# Shaping a minibinder against a branched-chain-amino-acid aminotransferase

A phenylalanine at the end of a leucine-rich strand marks the site studied here, on a branched-chain-amino-acid aminotransferase from rosids. The binder was a 73-residue miniprotein. All structures and effects on binding described below came from computation, and none was measured.

Target sequence: MKCEKGEKFSHGNLIRYGTFDVSPAAGILNYRQGIFEGLKEYRTEERSILLFRPEENALRMKAGADRLCMTSPSVEQFIKAVKDTVLANKCWVPPAGRGTLYLRPLLMGTGATLGVGLSTEYTFLIYCSPVSNYHKVCYRYAFYLQHN

Starting binder: GDDEVDPEEIREFKKFIKENFLIIPDDYPPSENGSGLSNEENFRLMKKYYKAFRASGDEDDLEMAVYYYSLIR

This is the structural model for those sequences.
Amino acid sequence: MKCEKGEKFSHGNLIRYGTFDVSPAAGILNYRQGIFEGLKEYRTEERSILLFRPEENALRMKAGADRLCMTSPSVEQFIKAVKDTVLANKCWVPPAGRGTLYLRPLLMGTGATLGVGLSTEYTFLIYCSPVSNYHKVCYRYAFYLQHN
Amino acid sequence: GDDEVDPEEIREFKKFIKENFLIIPDDYPPSENGSGLSNEENFRLMKKYYKAFRASGDEDDLEMAVYYYSLIR
């Protein structure tokens, strides 16, 4: 999700894992305008995937954004993004007892700002990686960039 | 003993899950390799960590309870 100052976040899109361009003048690089969260998904033997109170992660990100004068996605947008990311990556969720799928929501000031001030653009994304109990698992990421 | 899987206690923990977790339906087949622990042992450990979580509020304890719950068939 990308948002210009004073605008609401657009509809999110699922995209392949990859890199993206960031201006050297971006607030994330110059003013530490960045907030992240962490969620784990647990696959069960009873055919379910569990996430503990993802609304709390959304509210924490919003509170952090308010303190930094950043625009943030709504709770509803955050939850939808989490669900979409998990569903798109169900094949990467480890079996019960073998680990979790870790989600990293990330909110960044990405607009090019020349001085002290609020970013002109914000990006919200979620990437994920399986996390094993054995530390031998190669991490793979699904990059979710919500813009348009 | 206290280690037996009690259907009422399982239902109570499932109610806690429904009230505090987002639950996504899943088609992934059950693990064929197993966890190495019986359902009774997983249940005992789930109860131990859930009780600890209730007393402390420590989410690490909840994570352990959910881990053992996830292994109950």

In the starting model, binder Leu22 and Ile24 paired through backbone hydrogen bonds with target Leu51 and Ile49. The binder's following loop ran past target Arg43 to Arg47, and its third helix lay against target Tyr42 and Phe52. Every substitution was made in the binder, and each variant was compared with the parent sequence, meaning the best design up to that point.

## 1. Positions 22, 24 and 66

With methionine in place of Leu22, proline in place of Ile24 and leucine in place of Val66, the variant was expected to be a far weaker binder. No reliable pose emerged. Proline lacks the amide hydrogen used in strand pairing and may have broken the link to target Ile49, although its effect was not isolated.

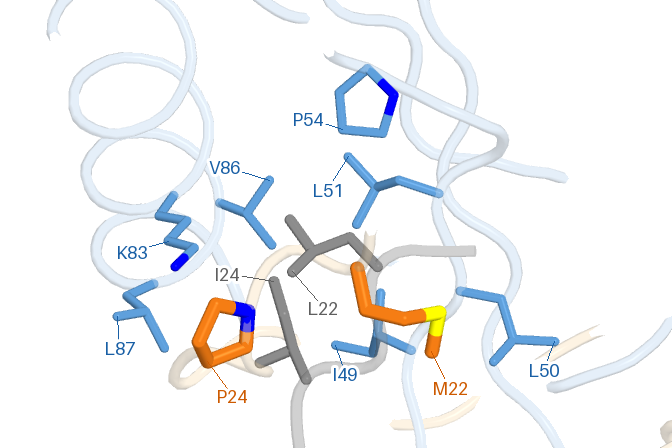
Met22 and Pro24 laid onto the parent pose near target Ile49 and Leu51, with old side chains gray, new ones orange and target residues blue. Only one of the repeated predictions is pictured each time, with dashes for its possible hydrogen bonds; the text counts only contacts that most of the models share.

## 2. Position 14

Arginine in place of Lys14 left predicted binding essentially unchanged. Either cation reached from the first helix to form a salt bridge with target Glu46. The parent sequence was kept.

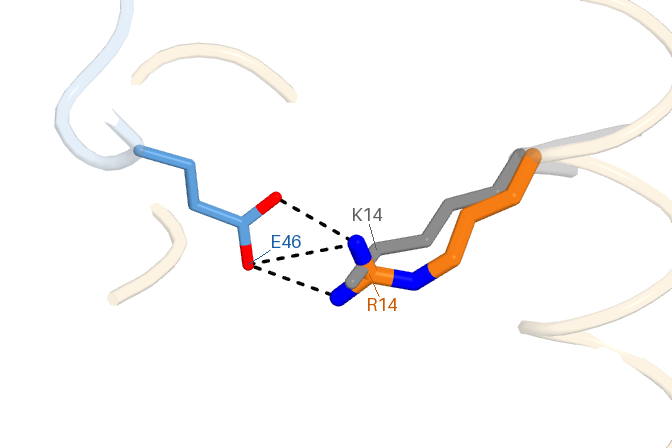
Arginine in place of Lys14, beside target Glu46.

## 3. Position 53

Tryptophan in place of Phe53 was expected to make a stronger binder and was carried forward. Neither ring on the second helix touched the target steadily, and binder Glu63 stopped packing against target Tyr42, so the contacts did not explain the gain.

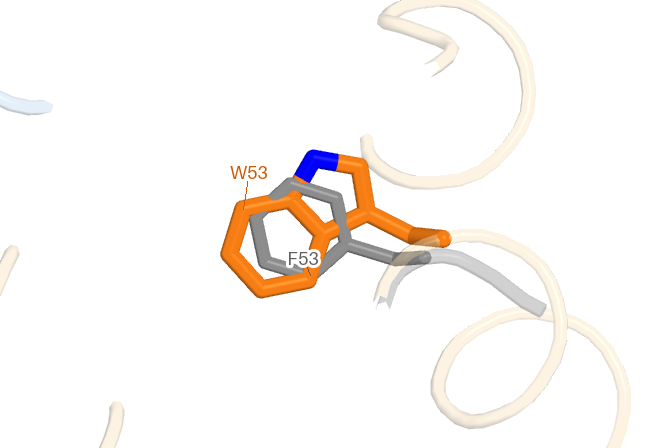
Tryptophan in place of Phe53, with no target residue close enough to draw.

## 4. Position 16

A weaker binder was expected with leucine in place of Phe16. The ring had only grazed target Phe52, and leucine made no lasting contact. The larger side chain may have supported the binder's first helix.

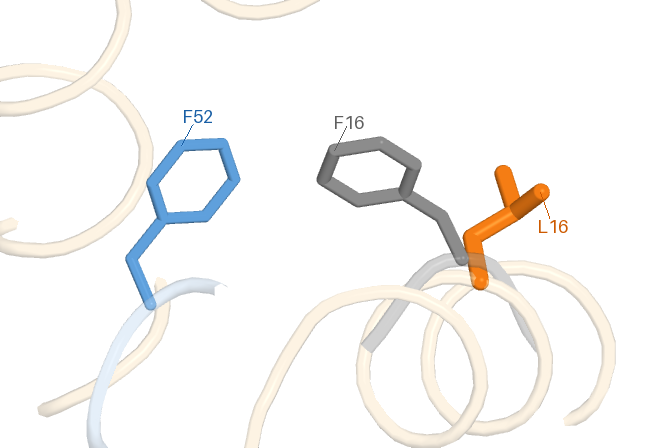
Leucine in place of Phe16, near target Phe52.

## 5. Position 30

Aspartate in place of Pro30 gave what was expected to be a much weaker binder. The loop lost its light contact with target Glu45 and Arg47, along with Tyr28's packing on target Pro95 and Ser31's hydrogen bond to target Glu45. Greater flexibility and repulsion from that glutamate were plausible causes.

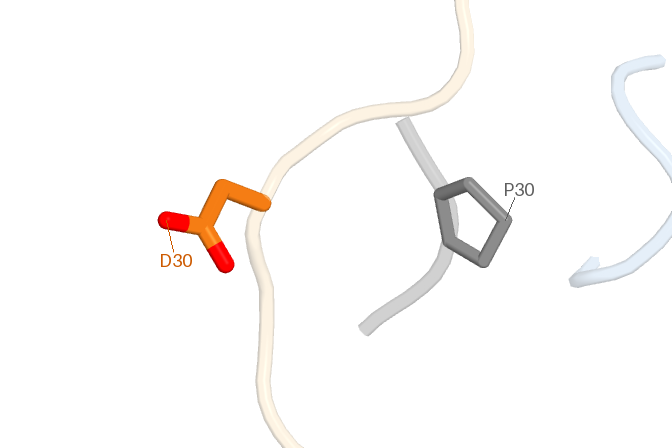
Aspartate in place of Pro30, with the old binder laid onto the new pose and no target residue near enough to draw.

## 6. Positions 14, 24 and 25

Leucine in place of both Lys14 and Ile24, with valine in place of Pro25, was expected to yield a far weaker binder. The salt bridge to target Glu46 vanished. Leu24 stayed paired but shifted its packing from target Leu51 toward Lys83 and Leu87, while Val25, like proline, only brushed target Arg47. Binder Ile17 and Asp26 also lost packing, so no single cause stood out.

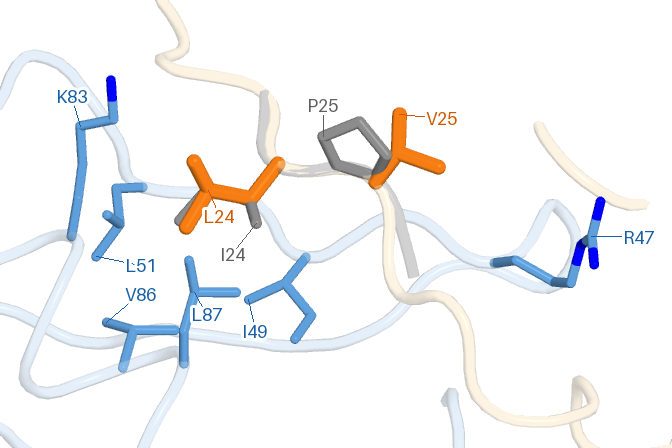
Leu24 and Val25 near target Arg47, Leu51, Val86 and Leu87.

## 7. Position 30

With lysine in place of Pro30, a weaker binder was expected, though lysine kept the same faint contacts with target Glu45 and Arg47. Since both charges fared worse than proline, its rigid ring probably helped shape the loop.

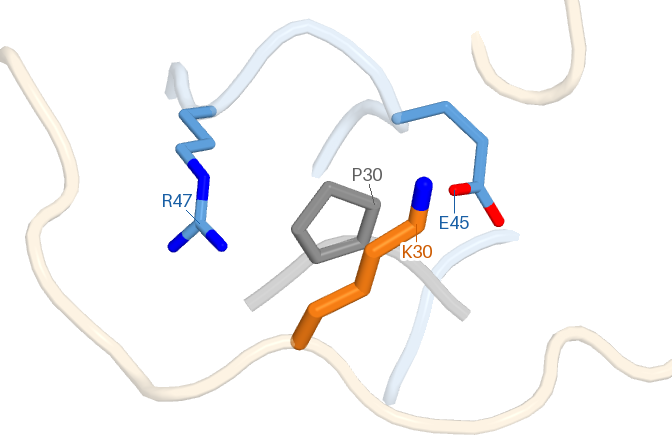
Lysine in place of Pro30, near target Glu45 and Arg47.

## 8. Positions 16, 66 and 69

The variant with valine in place of Phe16, phenylalanine in place of Val66 and leucine in place of Tyr69 was expected to be a much weaker binder. It could not be placed confidently. Val66 had packed against target Tyr42 and Tyr69 against target Leu50. Crowding at 66 or loss of the ring at 16 may have contributed.

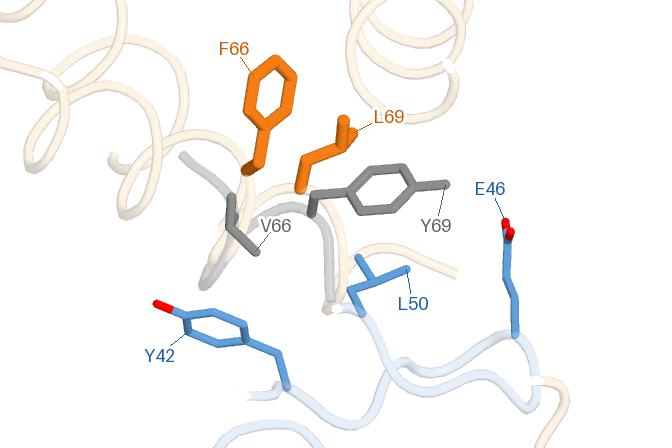
Phe66 and Leu69 near target Tyr42, Glu46 and Leu50.

## 9. Positions 28, 63 and 69

Arginine in place of Tyr28, methionine in place of Glu63 and histidine in place of Tyr69 were together expected to make a stronger binder, which became the parent sequence. Arg28 gave up target Pro95 but packed on target Arg43 and Lys90 and hydrogen-bonded to the latter's backbone, despite the nearby like charge. Met63 traded a salt bridge with target Lys40 for packing on target Tyr42 and Gly99. His69 lost contact with target Leu50, and the bridge from binder Lys14 lapsed. Credit could not be divided among the three.

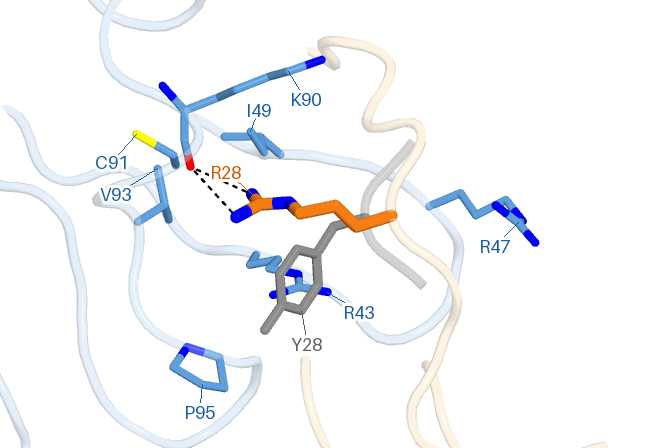
Arginine in place of Tyr28, near target Arg43, Lys90 and Pro95.

## 10. Position 4

Proline in place of Glu4 was expected to make a comparable binder and was not retained. Neither residue in this terminal loop engaged the target.

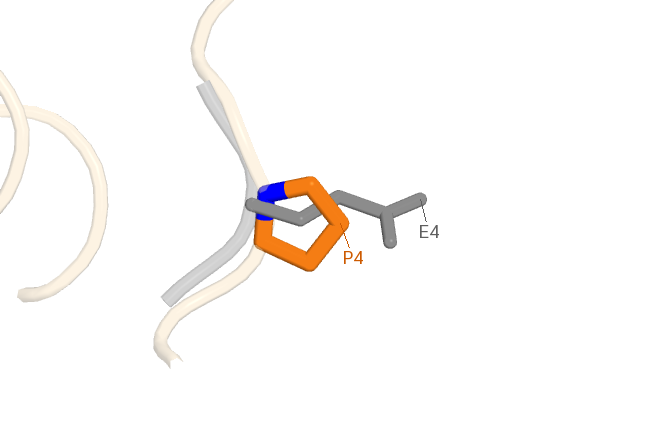
Proline in place of Glu4, with no target residue within drawing range.

## 11. Positions 21, 22 and 26

A far weaker binder was expected from asparagine in place of Phe21, isoleucine in place of Leu22 and tryptophan in place of Asp26. No dependable pose was found. Phe21 had covered target Tyr42 and Leu50 to Phe52, and Asp26 had formed a salt bridge with target Arg43. Removing both a nonpolar anchor and a charge pair probably mattered more than the modest change at 22.

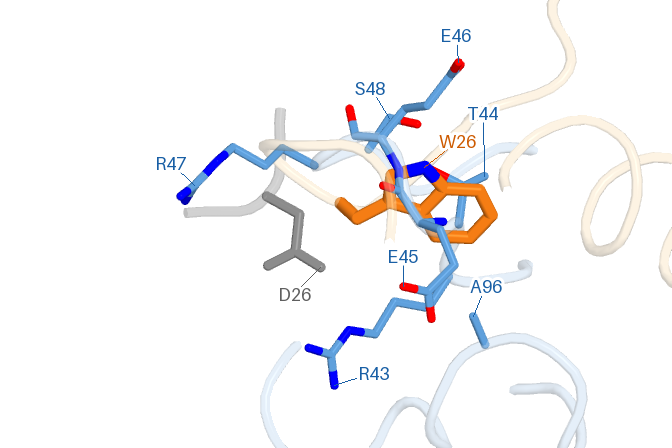
Tryptophan in place of Asp26, laid onto the parent pose near target Arg43 and Arg47.

## 12. Positions 17, 20 and 22

Leucine in place of both Ile17 and Asn20, with phenylalanine in place of Leu22, was expected to produce a much weaker binder. Leu17 lost target Leu50, and Phe22 exchanged target Lys83 for Ile79. Leu20 kept the backbone bond to target Arg53 but lost asparagine's additional hydrogen bond and packing there, a likely cost of removing the polar amide.

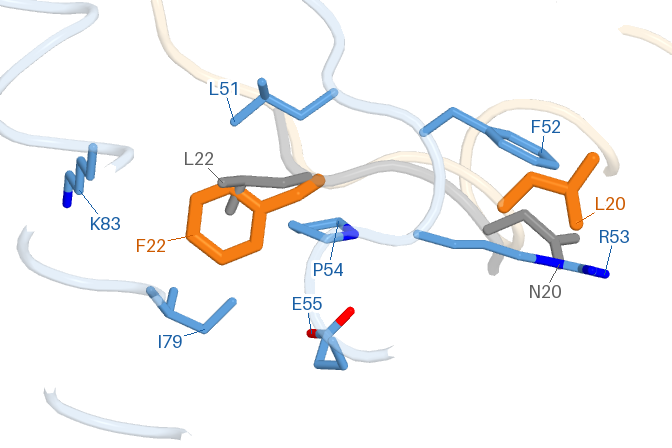
Leu20 and Phe22 near target Phe52, Arg53, Pro54 and Ile79.

## 13. Positions 22, 27 and 29

With phenylalanine in place of Leu22, arginine in place of Asp27 and glycine in place of Pro29, the design was expected to be a weaker binder. Phe22 reached target Ile79 but stopped packing on Leu51. Arg27 lost the salt bridge to target Lys90, which binder Asp26 took over while losing its packing on target Arg47 to Ile49. Glycine may have allowed this rearrangement by loosening the loop.

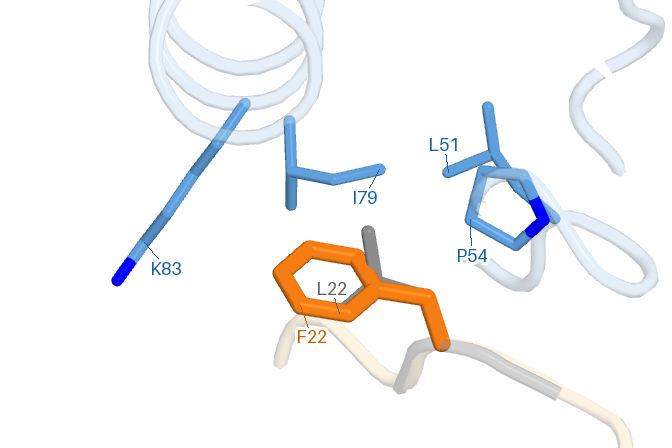
Phenylalanine in place of Leu22, among target Leu51, Pro54, Ile79 and Lys83.

## 14. Positions 17, 22 and 23

Arginine in place of Ile17, phenylalanine in place of Leu22 and valine in place of Ile23 left expected binding about level, and the parent sequence stood. Arg17 swapped packing on target Leu50 for a salt bridge to target Glu46, while Val23 still touched Leu50. Phe22 kept leucine's contacts and added target Ile79, suggesting that the ring alone did not explain the two preceding losses.

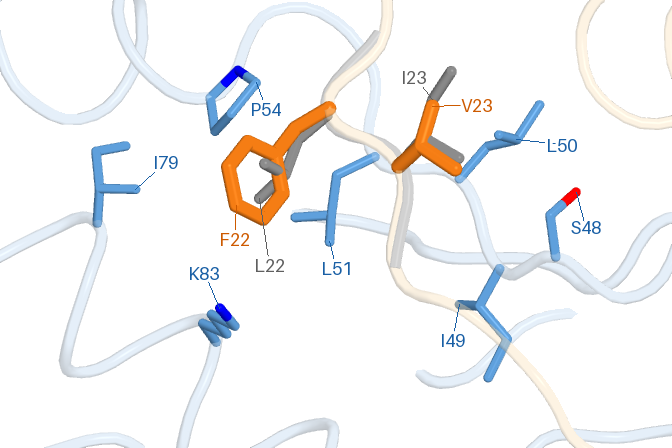
Phe22 and Val23 near target Leu50, Leu51, Pro54 and Ile79.

## 15. Position 59

Arginine in place of Glu59 was expected to give a weaker binder. This third-helix residue still packed on target Phe52, but exchanged a hydrogen bond to target Tyr42 for a salt bridge with target Glu56. Binder Ser70 also lost its bond to the backbone of target Glu45. The new charge pair apparently did not repay these losses.

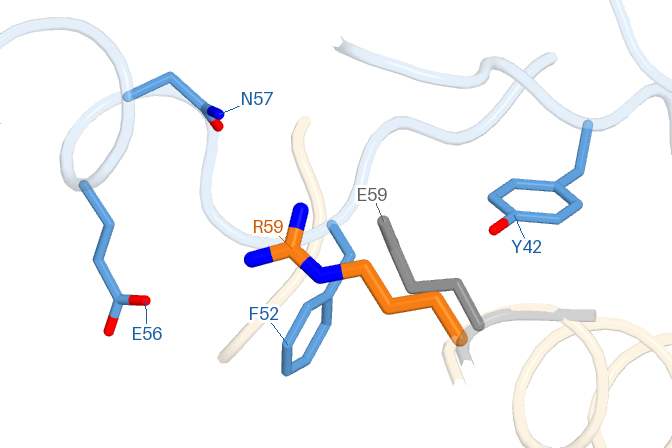
Arginine in place of Glu59, near target Tyr42, Phe52 and Glu56.

## 16. Positions 22, 28 and 63

An equivalent binder was expected with isoleucine in place of Leu22, tyrosine in place of Arg28 and glutamate in place of Met63. Ile22 matched leucine's contacts, Tyr28 returned to target Pro95, and Glu63 packed on target Tyr42. Reversing two substitutions from variant 9 thus cost little in this setting, suggesting neither was essential. The parent sequence was kept.

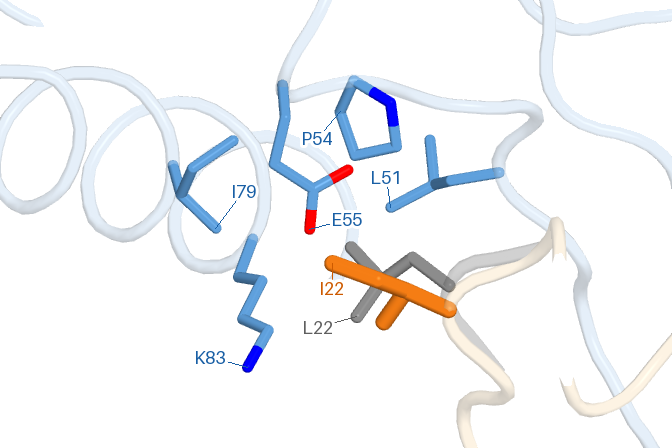
Isoleucine in place of Leu22, near target Leu51, Pro54 and Lys83.

## 17. Positions 28, 29 and 62

Glutamate in place of Arg28, glutamine in place of Pro29 and phenylalanine in place of Leu62 were expected to make a far weaker binder. The pose was too uncertain to interpret. Although glutamate might have complemented target Arg43 and Lys90, the variant also lost a loop proline and enlarged a residue already packed against target Phe52.

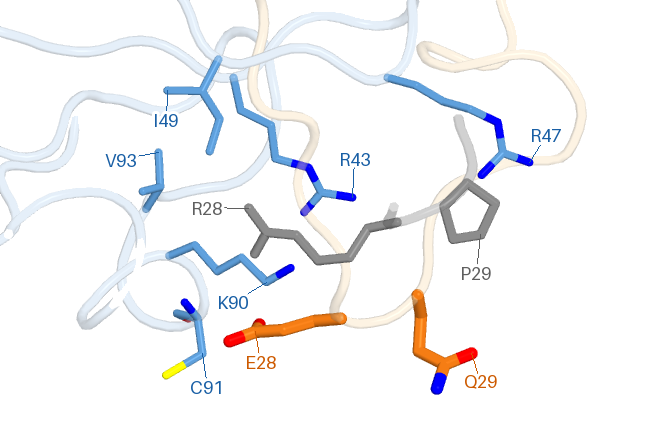
Glu28 and Gln29 laid onto the parent pose near target Arg43, Arg47 and Lys90.

## 18. Positions 14, 50 and 71

Arginine in place of Lys14, phenylalanine in place of Tyr50 and asparagine in place of Leu71 were expected to give a stronger binder, and all were kept. Arg14 restored the salt bridge to target Glu46. Position 50 stayed clear of the target, and Asn71 only skimmed target Glu45, where leucine had packed. The bridge may have helped, but Arg14 alone had been neutral when lysine still formed it.

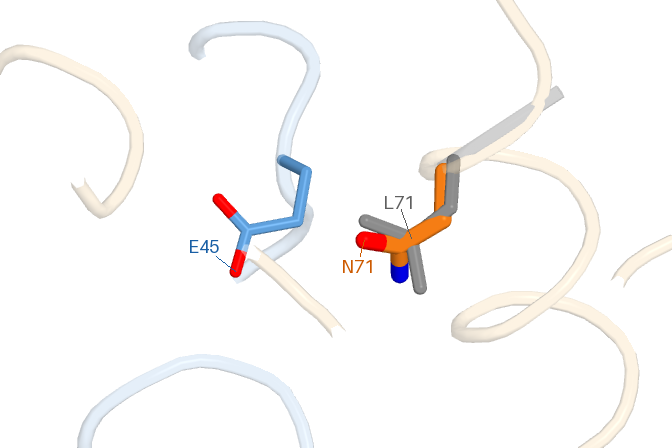
Asparagine in place of Leu71, beside target Glu45.

## What the predictions favored

Variant 18 was the best design overall, expected to be a far stronger binder than the start, with a confidently modelled interface. It carried Arg14, Arg28, Phe50, Trp53, Met63, His69 and Asn71.

Final binder: GDDEVDPEEIREFRKFIKENFLIIPDDRPPSENGSGLSNEENFRLMKKYFKAWRASGDEDDLMMAVYYHSNIR

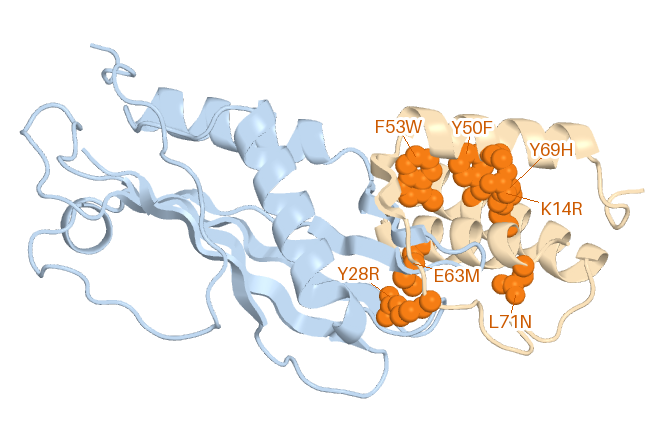
The final complex, with the target pale blue, the binder pale orange and side chains differing from the start as orange spheres.

The predictions favored a binder strand paired with target Ile49 and Leu51, bearing nonpolar side chains at 21 to 24. Position 22 accommodated leucine, isoleucine or phenylalanine in suitable company. Around this core, the best design used Asn20 at target Arg53, a cation at 14 for target Glu46, and aspartates at 26 and 27 for target Arg43 and Lys90. Glu59, Leu62 and Met63 covered target Tyr42 and Phe52, and tryptophan was preferred at 53.

Single substitutions argued against a charged residue in place of Pro30, leucine at 16 and arginine at 59. With less certainty, because they were tested only in combination, the predictions also disfavored proline in the paired strand, replacing Asn20, Phe21 or the loop prolines at 25 and 29, and bulkier side chains at 26, 62 and 66.